# Antibody Fv design against an AsnC/Lrp domain protein

The target is Transcription regulator AsnC/Lrp ligand binding domain-containing protein.

Target sequence: MVKSCILVNCKLLKTKKVVDLAKKQPGVKQVFPVHGRWDIAISTDDLDLKSIAEIGMTIYKAEGVEIVETLVGYPEG

Starting Fv, numbered sequentially along each chain: VH: EVQLVESGGGLVQPGGSLRLSCAASGFTFSDYDMNWVRQAPGKGLEWVSWIYDDGSKAYYADSVKGRFTISRDNAKNSLSLQMNSLRDEDTAVYYCARENSVDYSMAFDVWGQGTTVTVSS VL: DIQMTQSPSSVSASVGDRVTITCRASQGINNELAWYQQKPGKAPKFLIYAASNLASGVPSRFSGSGSGTDFTLTISSLQPEDFATYYCLQANYSPATFGGGTKVEIK

Co-folded model of the target and the binder:
Amino acid sequence: MVKSCILVNCKLLKTKKVVDLAKKQPGVKQVFPVHGRWDIAISTDDLDLKSIAEIGMTIYKAEGVEIVETLVGYPEG
Amino acid sequence: EVQLVESGGGLVQPGGSLRLSCAASGFTFSDYDMNWVRQAPGKGLEWVSWIYDDGSKAYYADSVKGRFTISRDNAKNSLSLQMNSLRDEDTAVYYCARENSVDYSMAFDVWGQGTTVTVSS
Amino acid sequence: DIQMTQSPSSVSASVGDRVTITCRASQGINNELAWYQQKPGKAPKFLIYAASNLASGVPSRFSGSGSGTDFTLTISSLQPEDFATYYCLQANYSPATFGGGTKVEIK
Repeated sequence: MVKSCILVNCKLLKTKKVVDLAKKQPGVKQVFPVHGRWDIAISTDDLDLKSIAEIGMTIYKAEGVEIVETLVGYPEG
Repeated sequence: EVQLVESGGGLVQPGGSLRLSCAASGFTFSDYDMNWVRQAPGKGLEWVSWIYDDGSKAYYADSVKGRFTISRDNAKNSLSLQMNSLRDEDTAVYYCARENSVDYSMAFDVWGQGTTVTVSS
Repeated sequence: DIQMTQSPSSVSASVGDRVTITCRASQGINNELAWYQQKPGKAPKFLIYAASNLASGVPSRFSGSGSGTDFTLTISSLQPEDFATYYCLQANYSPATFGGGTKVEIK
């Protein structure tokens, strides 16, 4: 079980819709639009890697989504 | 006039199946996510299922997962709920509800009148 | 799952009274809360969205407040037509969850 951060670029007119969809994904903790190189930032609860990938895949397939980058937390050794 | 009308309720035996329909009118149906909500006699409201506006994704309450299937036909402005393996605890009035998001806050802003499902041996 | 806890479960009040109903979320949901009124035998009626904004056609005696985990629905001067059960809802996160309801009785 690891934390993750999922970063999304999407068409401007689709930002609200993509935020709304992301909040619906099981295991998503926070979703908010951001300024900068990314349009949306998503944080998750501690999840297995399959669950994190399923969130990313669902968002990737959404209309207007251009880039999805998943940053998986690493355990402190 | 924005309107949702449910149909297909009735009396069914445990283990049986029933298909509910919801006809939408007065708005662009394909712009909105849709939900089914139920209310057992004398009880509160319970969310049942949600479907995305293009129909590509759906989620279910744990109590119905694997038994119920939500679907939509945007060309016909209709929402459906296929209910299989029905149990006594599925007895309720079933409402379809339109979901709307204002400033990222979601609400069910339009409801149908409900259709009654009774599951009894 | 986000649990929504309403209190009280019921309240008896007279016409003209101020009635306050509370809803508590088990985790922070910002202002992402809706309120509904339901009369016996009827579908729920949409009252408030985003914690504090009145839906179209809702009388101004209804108001909502709160953010985070604690939310309040207030009826400033109870009218006979306000006899109903009131529900809070969060629908932003899956699964969507309702509060248990608060029955307002006029007498």

All structures and binding outcomes here are computed predictions, not measurements.

## 1. Light A91Y

With light A91Y, contact with the target should weaken sharply. Light Ala91, in CDR-L3, hydrogen-bonds through its backbone to target Lys24. The candidate yields no reliable complex, so crowding by the ring is only a possible cause. The starting design remains the template.

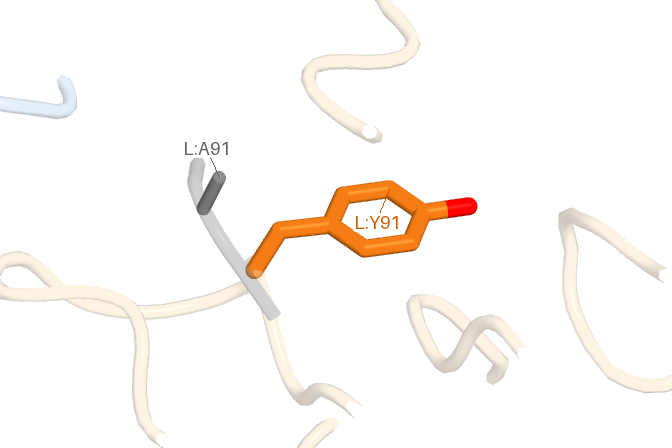
Light A91Y, old side chain gray and new orange; target residues, blue in the close-ups, are too distant to appear. Only one of the repeated predictions is pictured each time, with dashes for its possible hydrogen bonds; the text follows the consensus of the predictions, so the two can differ.

## 2. Light S94T

The predicted outcome of light S94T is a gain of affinity. Light Ser94, in CDR-L3, rests against target Lys24. Threonine keeps that contact and adds a hydrogen bond to the lysine's backbone, perhaps because its methyl group helps orient the hydroxyl. This candidate becomes the template.

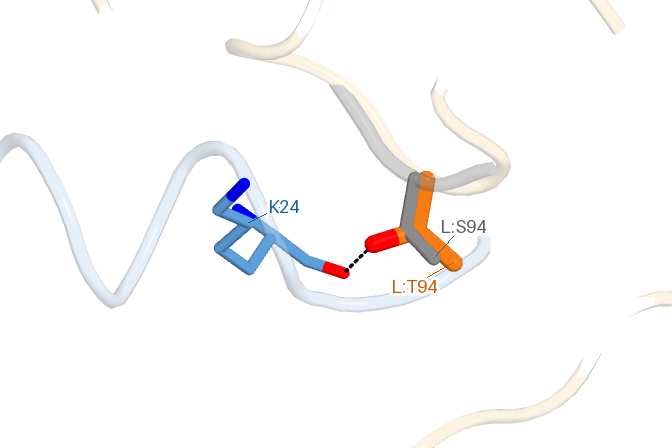
Light S94T with target Lys24.

## 3. Light A91E

Light A91E likely gives a far worse interface than the template's. An acid might seem a good partner for target Lys24, but the existing bond comes from the light chain's backbone. No dependable binding mode emerges, suggesting that glutamate fits poorly here.

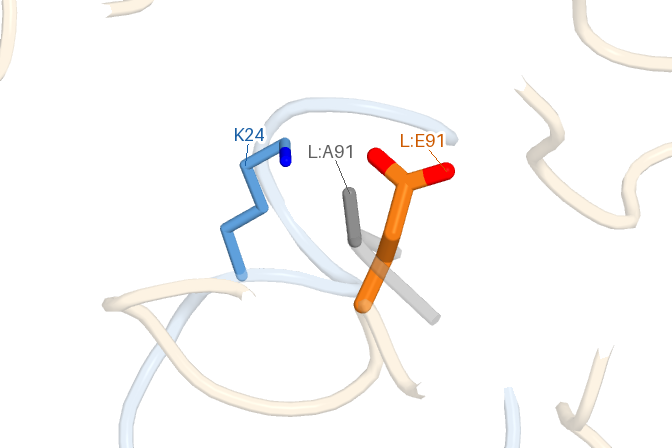
Light A91E with target Lys24.

## 4. Heavy K57R and V102W, light Y93I

With heavy K57R, heavy V102W and light Y93I, the Fv is expected to bind much less tightly. In the template, heavy Lys57 (CDR-H2) hydrogen-bonds to target Thr58, heavy Val102 (CDR-H3) grazes target Lys16, and light Tyr93 (CDR-L3) lies against target Lys23. The new complex is too uncertain to interpret, and no single change can be blamed.

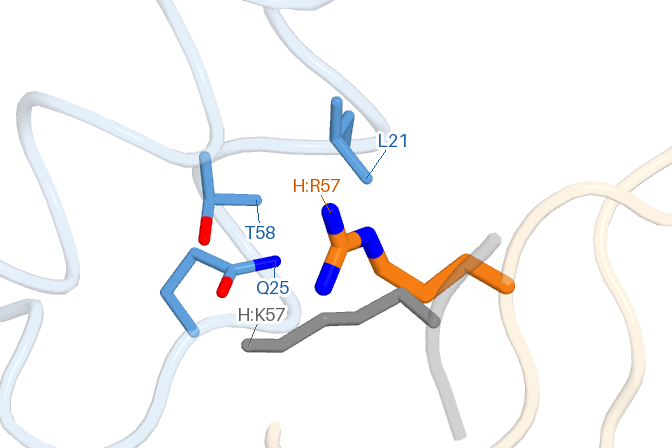
Heavy K57R with target Leu21, Gln25 and Thr58.

## 5. Light A91S

Light A91S appears highly detrimental to predicted binding. The Fv cannot be placed reliably, so the fate of the backbone bond to target Lys24 is unknown. Since even serine fares badly, bulk alone cannot explain this position; the loop may need a side chain both small and nonpolar.

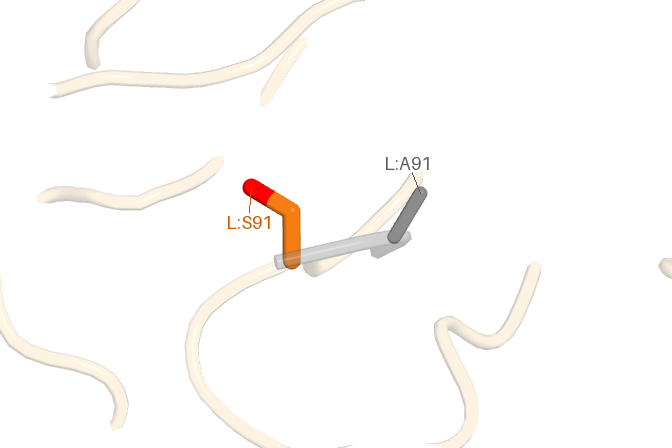
Light A91S, with no target residue near enough to draw.

## 6. Heavy D31T and E99T, light N92L

If heavy D31T, heavy E99T and light N92L are introduced, the computed verdict is severe impairment. Heavy Asp31 (CDR-H1) only brushes target Lys17, as light Asn92 (CDR-L3) does target Lys23 and Lys24. Heavy Glu99 (CDR-H3) forms a salt bridge with target Lys24. Losing that charge is a plausible cause, but the changes come together and give no trustworthy structure.

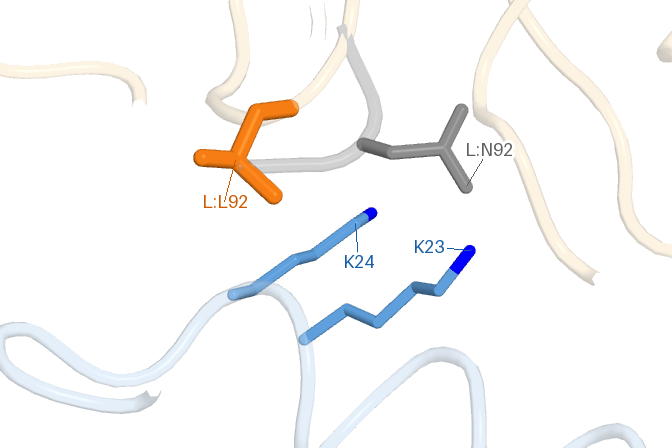
Light N92L with target Lys23 and Lys24.

## 7. Heavy Y59H, light Y93F

When heavy Y59H and light Y93F are applied, predicted binding stays about the same. In CDR-H2, heavy His59 keeps the tyrosine's hydrogen bond to target Gln25 and its contact with Pro26, though it no longer packs against Gln25. Light Phe93 still lies against target Lys23, suggesting that the ring matters more than the hydroxyl. Neither change is carried forward.

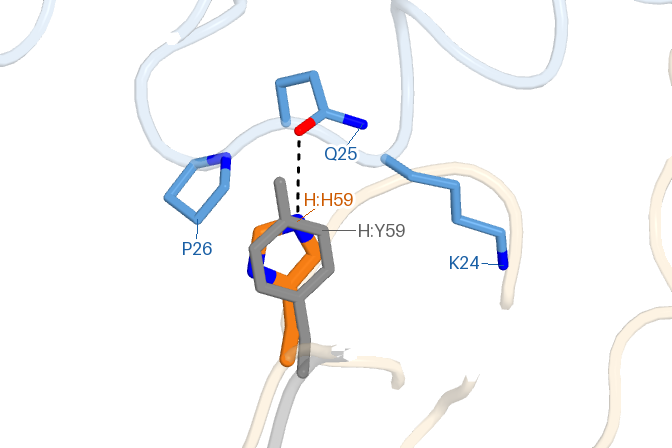
Heavy Y59H with target Lys24, Gln25 and Pro26.

## 8. Heavy E99Y, light Y93Q

For heavy E99Y with light Y93Q, the prediction is a large loss of affinity. The pair removes both the acid that bridges to target Lys24 and the ring beside target Lys23. Either loss could matter, and there is no convincing model of the complex.

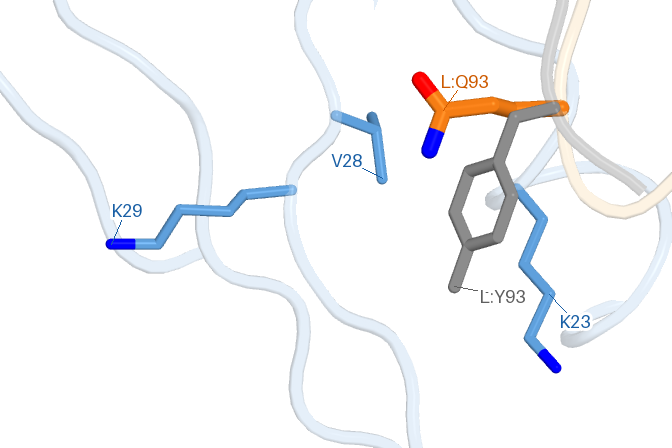
Light Y93Q, laid onto the template's pose, with target Lys23, Val28 and Lys29.

## 9. Heavy S105V, light T94S

Heavy S105V with light T94S likely makes a much poorer interface than the template's. Heavy position 105, in CDR-H3, has no stable target contact as either residue. The return to light Ser94 gives up the hydrogen bond to the target Lys24 backbone, which may explain part of the drop. New packing of heavy Met106 against target Lys24, and light Asn92 against target Lys23, does not compensate.

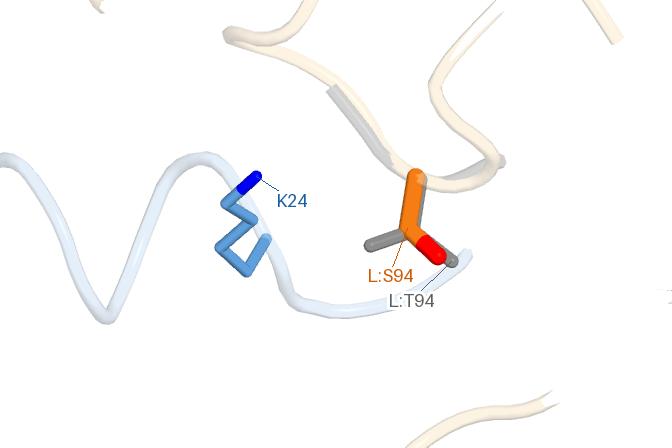
Light T94S with target Lys24.

## 10. Heavy Y52K and V102I

With heavy Y52K and V102I, the Fv is expected to bind more tightly. Heavy Tyr52 (CDR-H2) touches target Lys17 and Leu21, whereas lysine keeps only Leu21. Heavy Ile102 loses valine's faint contact with target Lys16. These contacts do not explain the gain. Both changes enter the template, joining light S94T.

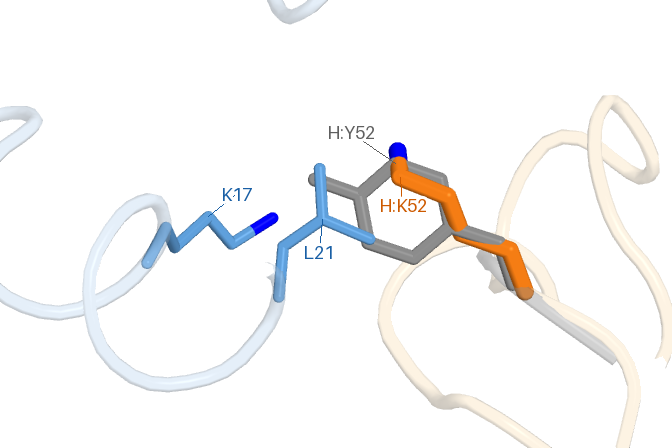
Heavy Y52K with target Lys17 and Leu21.

## 11. Heavy D103Q

Heavy D103Q appears detrimental to modelled binding. Heavy Asp103 (CDR-H3) skims target Lys16, while glutamine makes no lasting contact. Elsewhere, heavy Asp53 loses its salt bridge to target Lys17, and heavy Ser101 its hydrogen bonds to target Lys16 and Asp20. Heavy Met106 gains contact with target Lys24, and light Gln27 bonds to the target Lys29 backbone, without making up the difference. The acid may help hold the loop near the lysine-rich helix.

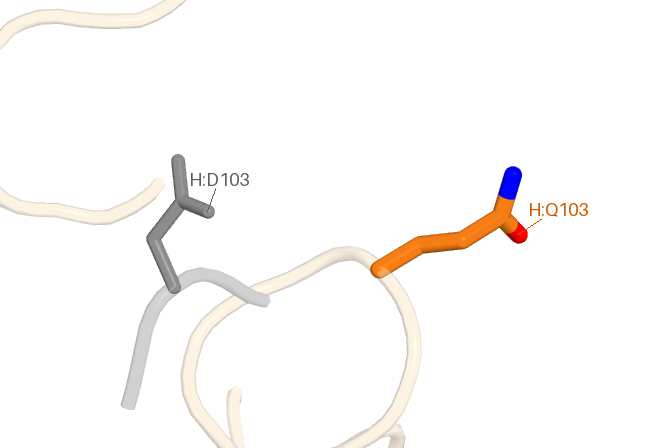
Heavy D103Q, with the old binder laid onto the new pose and no target residue near enough to draw.

## 12. Heavy Y104H, light Y93D

Introducing heavy Y104H and light Y93D is predicted to impair binding severely. Heavy Tyr104 (CDR-H3) lies against target Lys16 and Val19, and light Tyr93 against target Lys23. Smaller, more polar residues may cover the lysines' hydrocarbon stems poorly, though no reliable structure is available to show it.

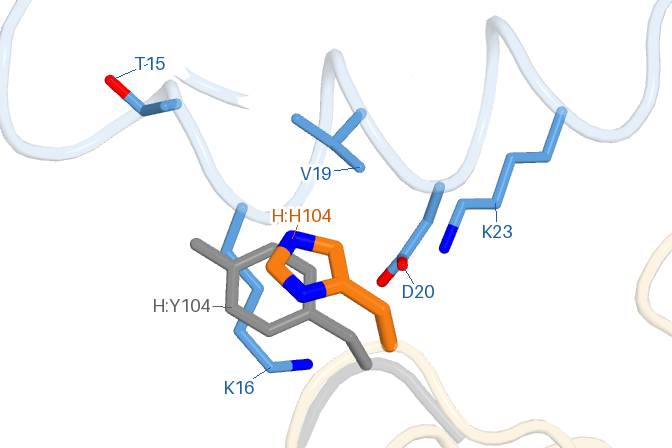
Heavy Y104H, laid onto the template's pose, with target Thr15, Lys16, Val19, Asp20 and Lys23.

## 13. Heavy K52V, light E32A and Y93L

When heavy K52V, light E32A and light Y93L are applied, contact with the target should weaken greatly. Heavy Lys52 touches target Leu21 in the template, while light Glu32 (CDR-L1) and Tyr93 hold target Lys23 by a salt bridge and by packing. Replacing both partners of that lysine may be costly, but the candidate's placement is unresolved.

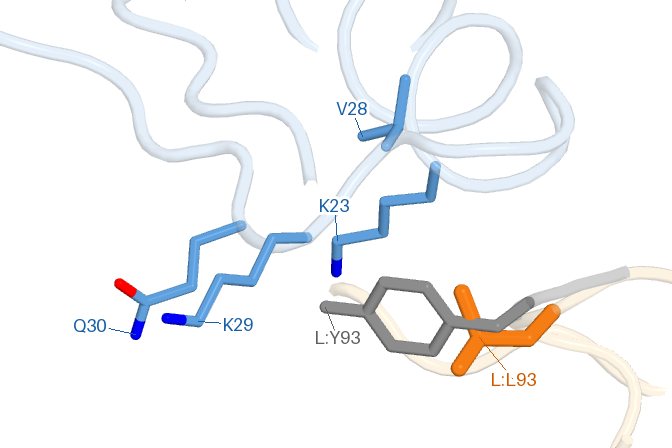
Light Y93L with target Lys23, Val28, Lys29 and Gln30.

## 14. Heavy N100E, light Y93L

The predicted outcome of heavy N100E with light Y93L is a large loss of affinity. Heavy position 100 (CDR-H3) makes no persistent target contact before or after. Light Leu93 only grazes target Lys23 and Val28, where tyrosine packs against Lys23. This points to the value of a flat ring, although an indirect effect of heavy Glu100 remains possible.

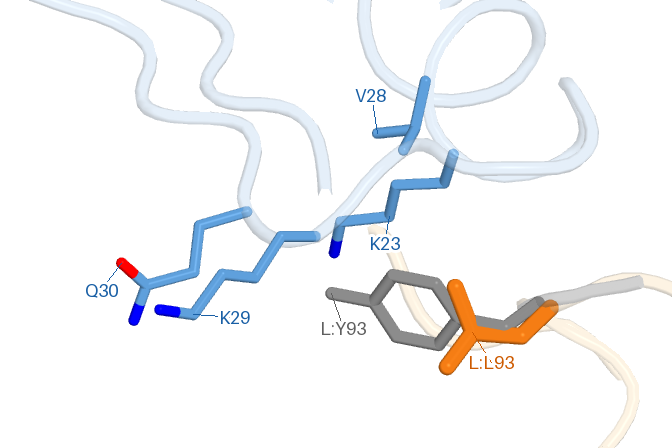
Light Y93L beside target Lys23, Val28, Lys29 and Gln30.

## 15. Heavy M106D, light E32D and Y93L

Heavy M106D, light E32D and light Y93L likely leave the interface far worse than the template's. Heavy Met106 (CDR-H3) rests on target Asp20, which could repel an aspartate. Light Asp32 may be too short to bridge to target Lys23, and the light Tyr93 ring is gone again. Without a credible complex, these explanations are tentative.

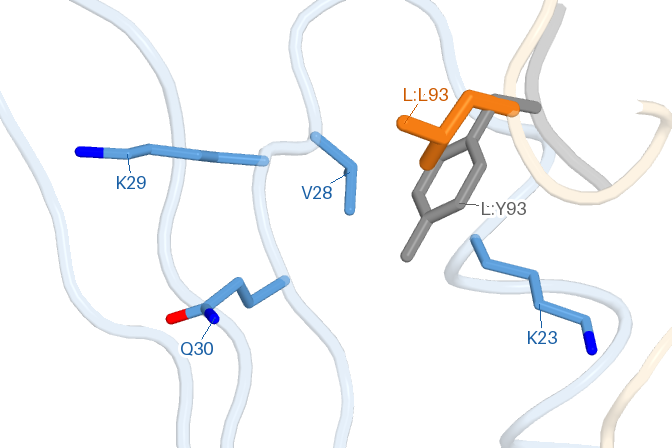
Light Y93L, shown with target Lys23, Val28, Lys29 and Gln30.

## 16. Heavy S105V

With heavy S105V alone, the Fv is expected to bind less tightly. Neither serine nor valine engages the target consistently, so the contacts offer no explanation. The template is unchanged.

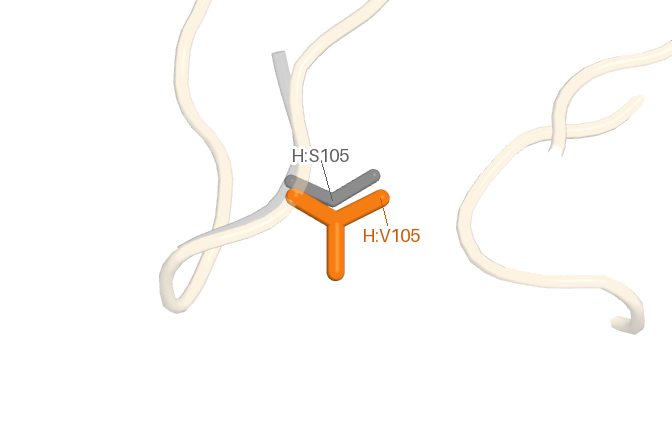
Heavy S105V, with no target residue near enough to draw.

## 17. Heavy S105V and M106R, light N30D

Together, heavy S105V, heavy M106R and light N30D appear highly beneficial to predicted binding. Heavy Arg106 turns methionine's packing against target Asp20 into a salt bridge and also lies against target Lys24, despite their like charges. In CDR-L1, light Asp30 bridges to target Lys23, where asparagine has no regular contact. Heavy Val105 still has no stable target partner.

Heavy Asp103 gains a salt bridge with target Lys16, and heavy Tyr104 gains packing on target Lys17 and Asp20. Meanwhile, heavy Lys52, Asp53 and Lys57 lose contacts with target Leu21, Lys17 and Thr58, respectively. The new charge pairs plausibly drive the gain, given that valine alone is unfavorable, but neither heavy M106R nor light N30D is tested separately. All three changes are kept.

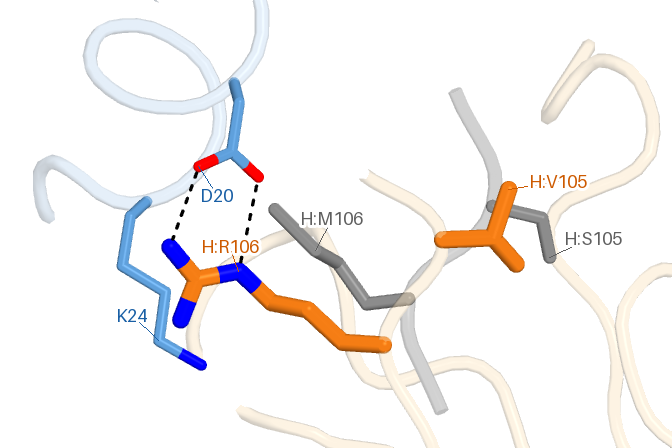
Heavy M106R and S105V with target Asp20 and Lys24.

## Final design

Candidate 17 is the best overall and is predicted to bind far better than the start. It carries heavy Y52K, V102I, S105V and M106R, with light N30D and S94T.

Final sequence: VH: EVQLVESGGGLVQPGGSLRLSCAASGFTFSDYDMNWVRQAPGKGLEWVSWIKDDGSKAYYADSVKGRFTISRDNAKNSLSLQMNSLRDEDTAVYYCARENSIDYVRAFDVWGQGTTVTVSS VL: DIQMTQSPSSVSASVGDRVTITCRASQGIDNELAWYQQKPGKAPKFLIYAASNLASGVPSRFSGSGSGTDFTLTISSLQPEDFATYYCLQANYTPATFGGGTKVEIK

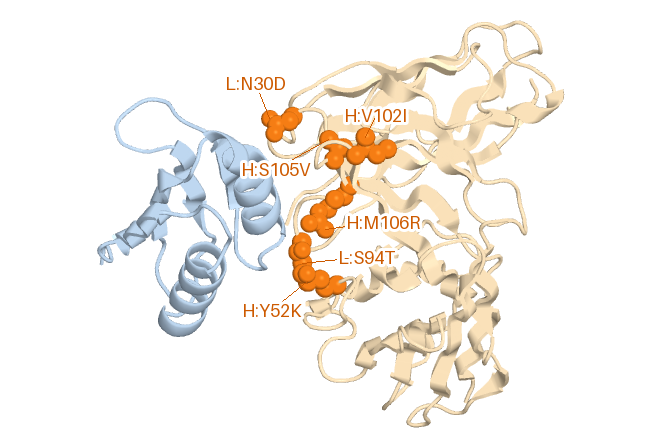
The final complex, target pale blue and binder pale orange, with side chains that differ from the start as orange spheres.

## What this target wants

The predictions favor matching the charges on the target's helix. Acids at light 30 and 32 meet target Lys23, heavy Glu99 meets target Lys24, and heavy Asp103 meets target Lys16. Heavy Arg106 supplies the positive charge for target Asp20.

They also favor rings around those pairs: heavy Tyr104 along the helix, tyrosine or histidine at heavy 59 by target Gln25 and Pro26, and tyrosine or phenylalanine at light 93 on target Lys23. In the final model, light Tyr93 also reaches the target strand from Lys29 to Val31. Light Ala91 and Thr94 are preferred for the hydrogen bonds to target Lys24.

The predictions argue against replacing light Ala91 with larger or polar residues, or neutralizing heavy Asp103. Candidates lacking heavy Glu99, light Glu32 or a ring at light 93 also fare badly, though always alongside other changes.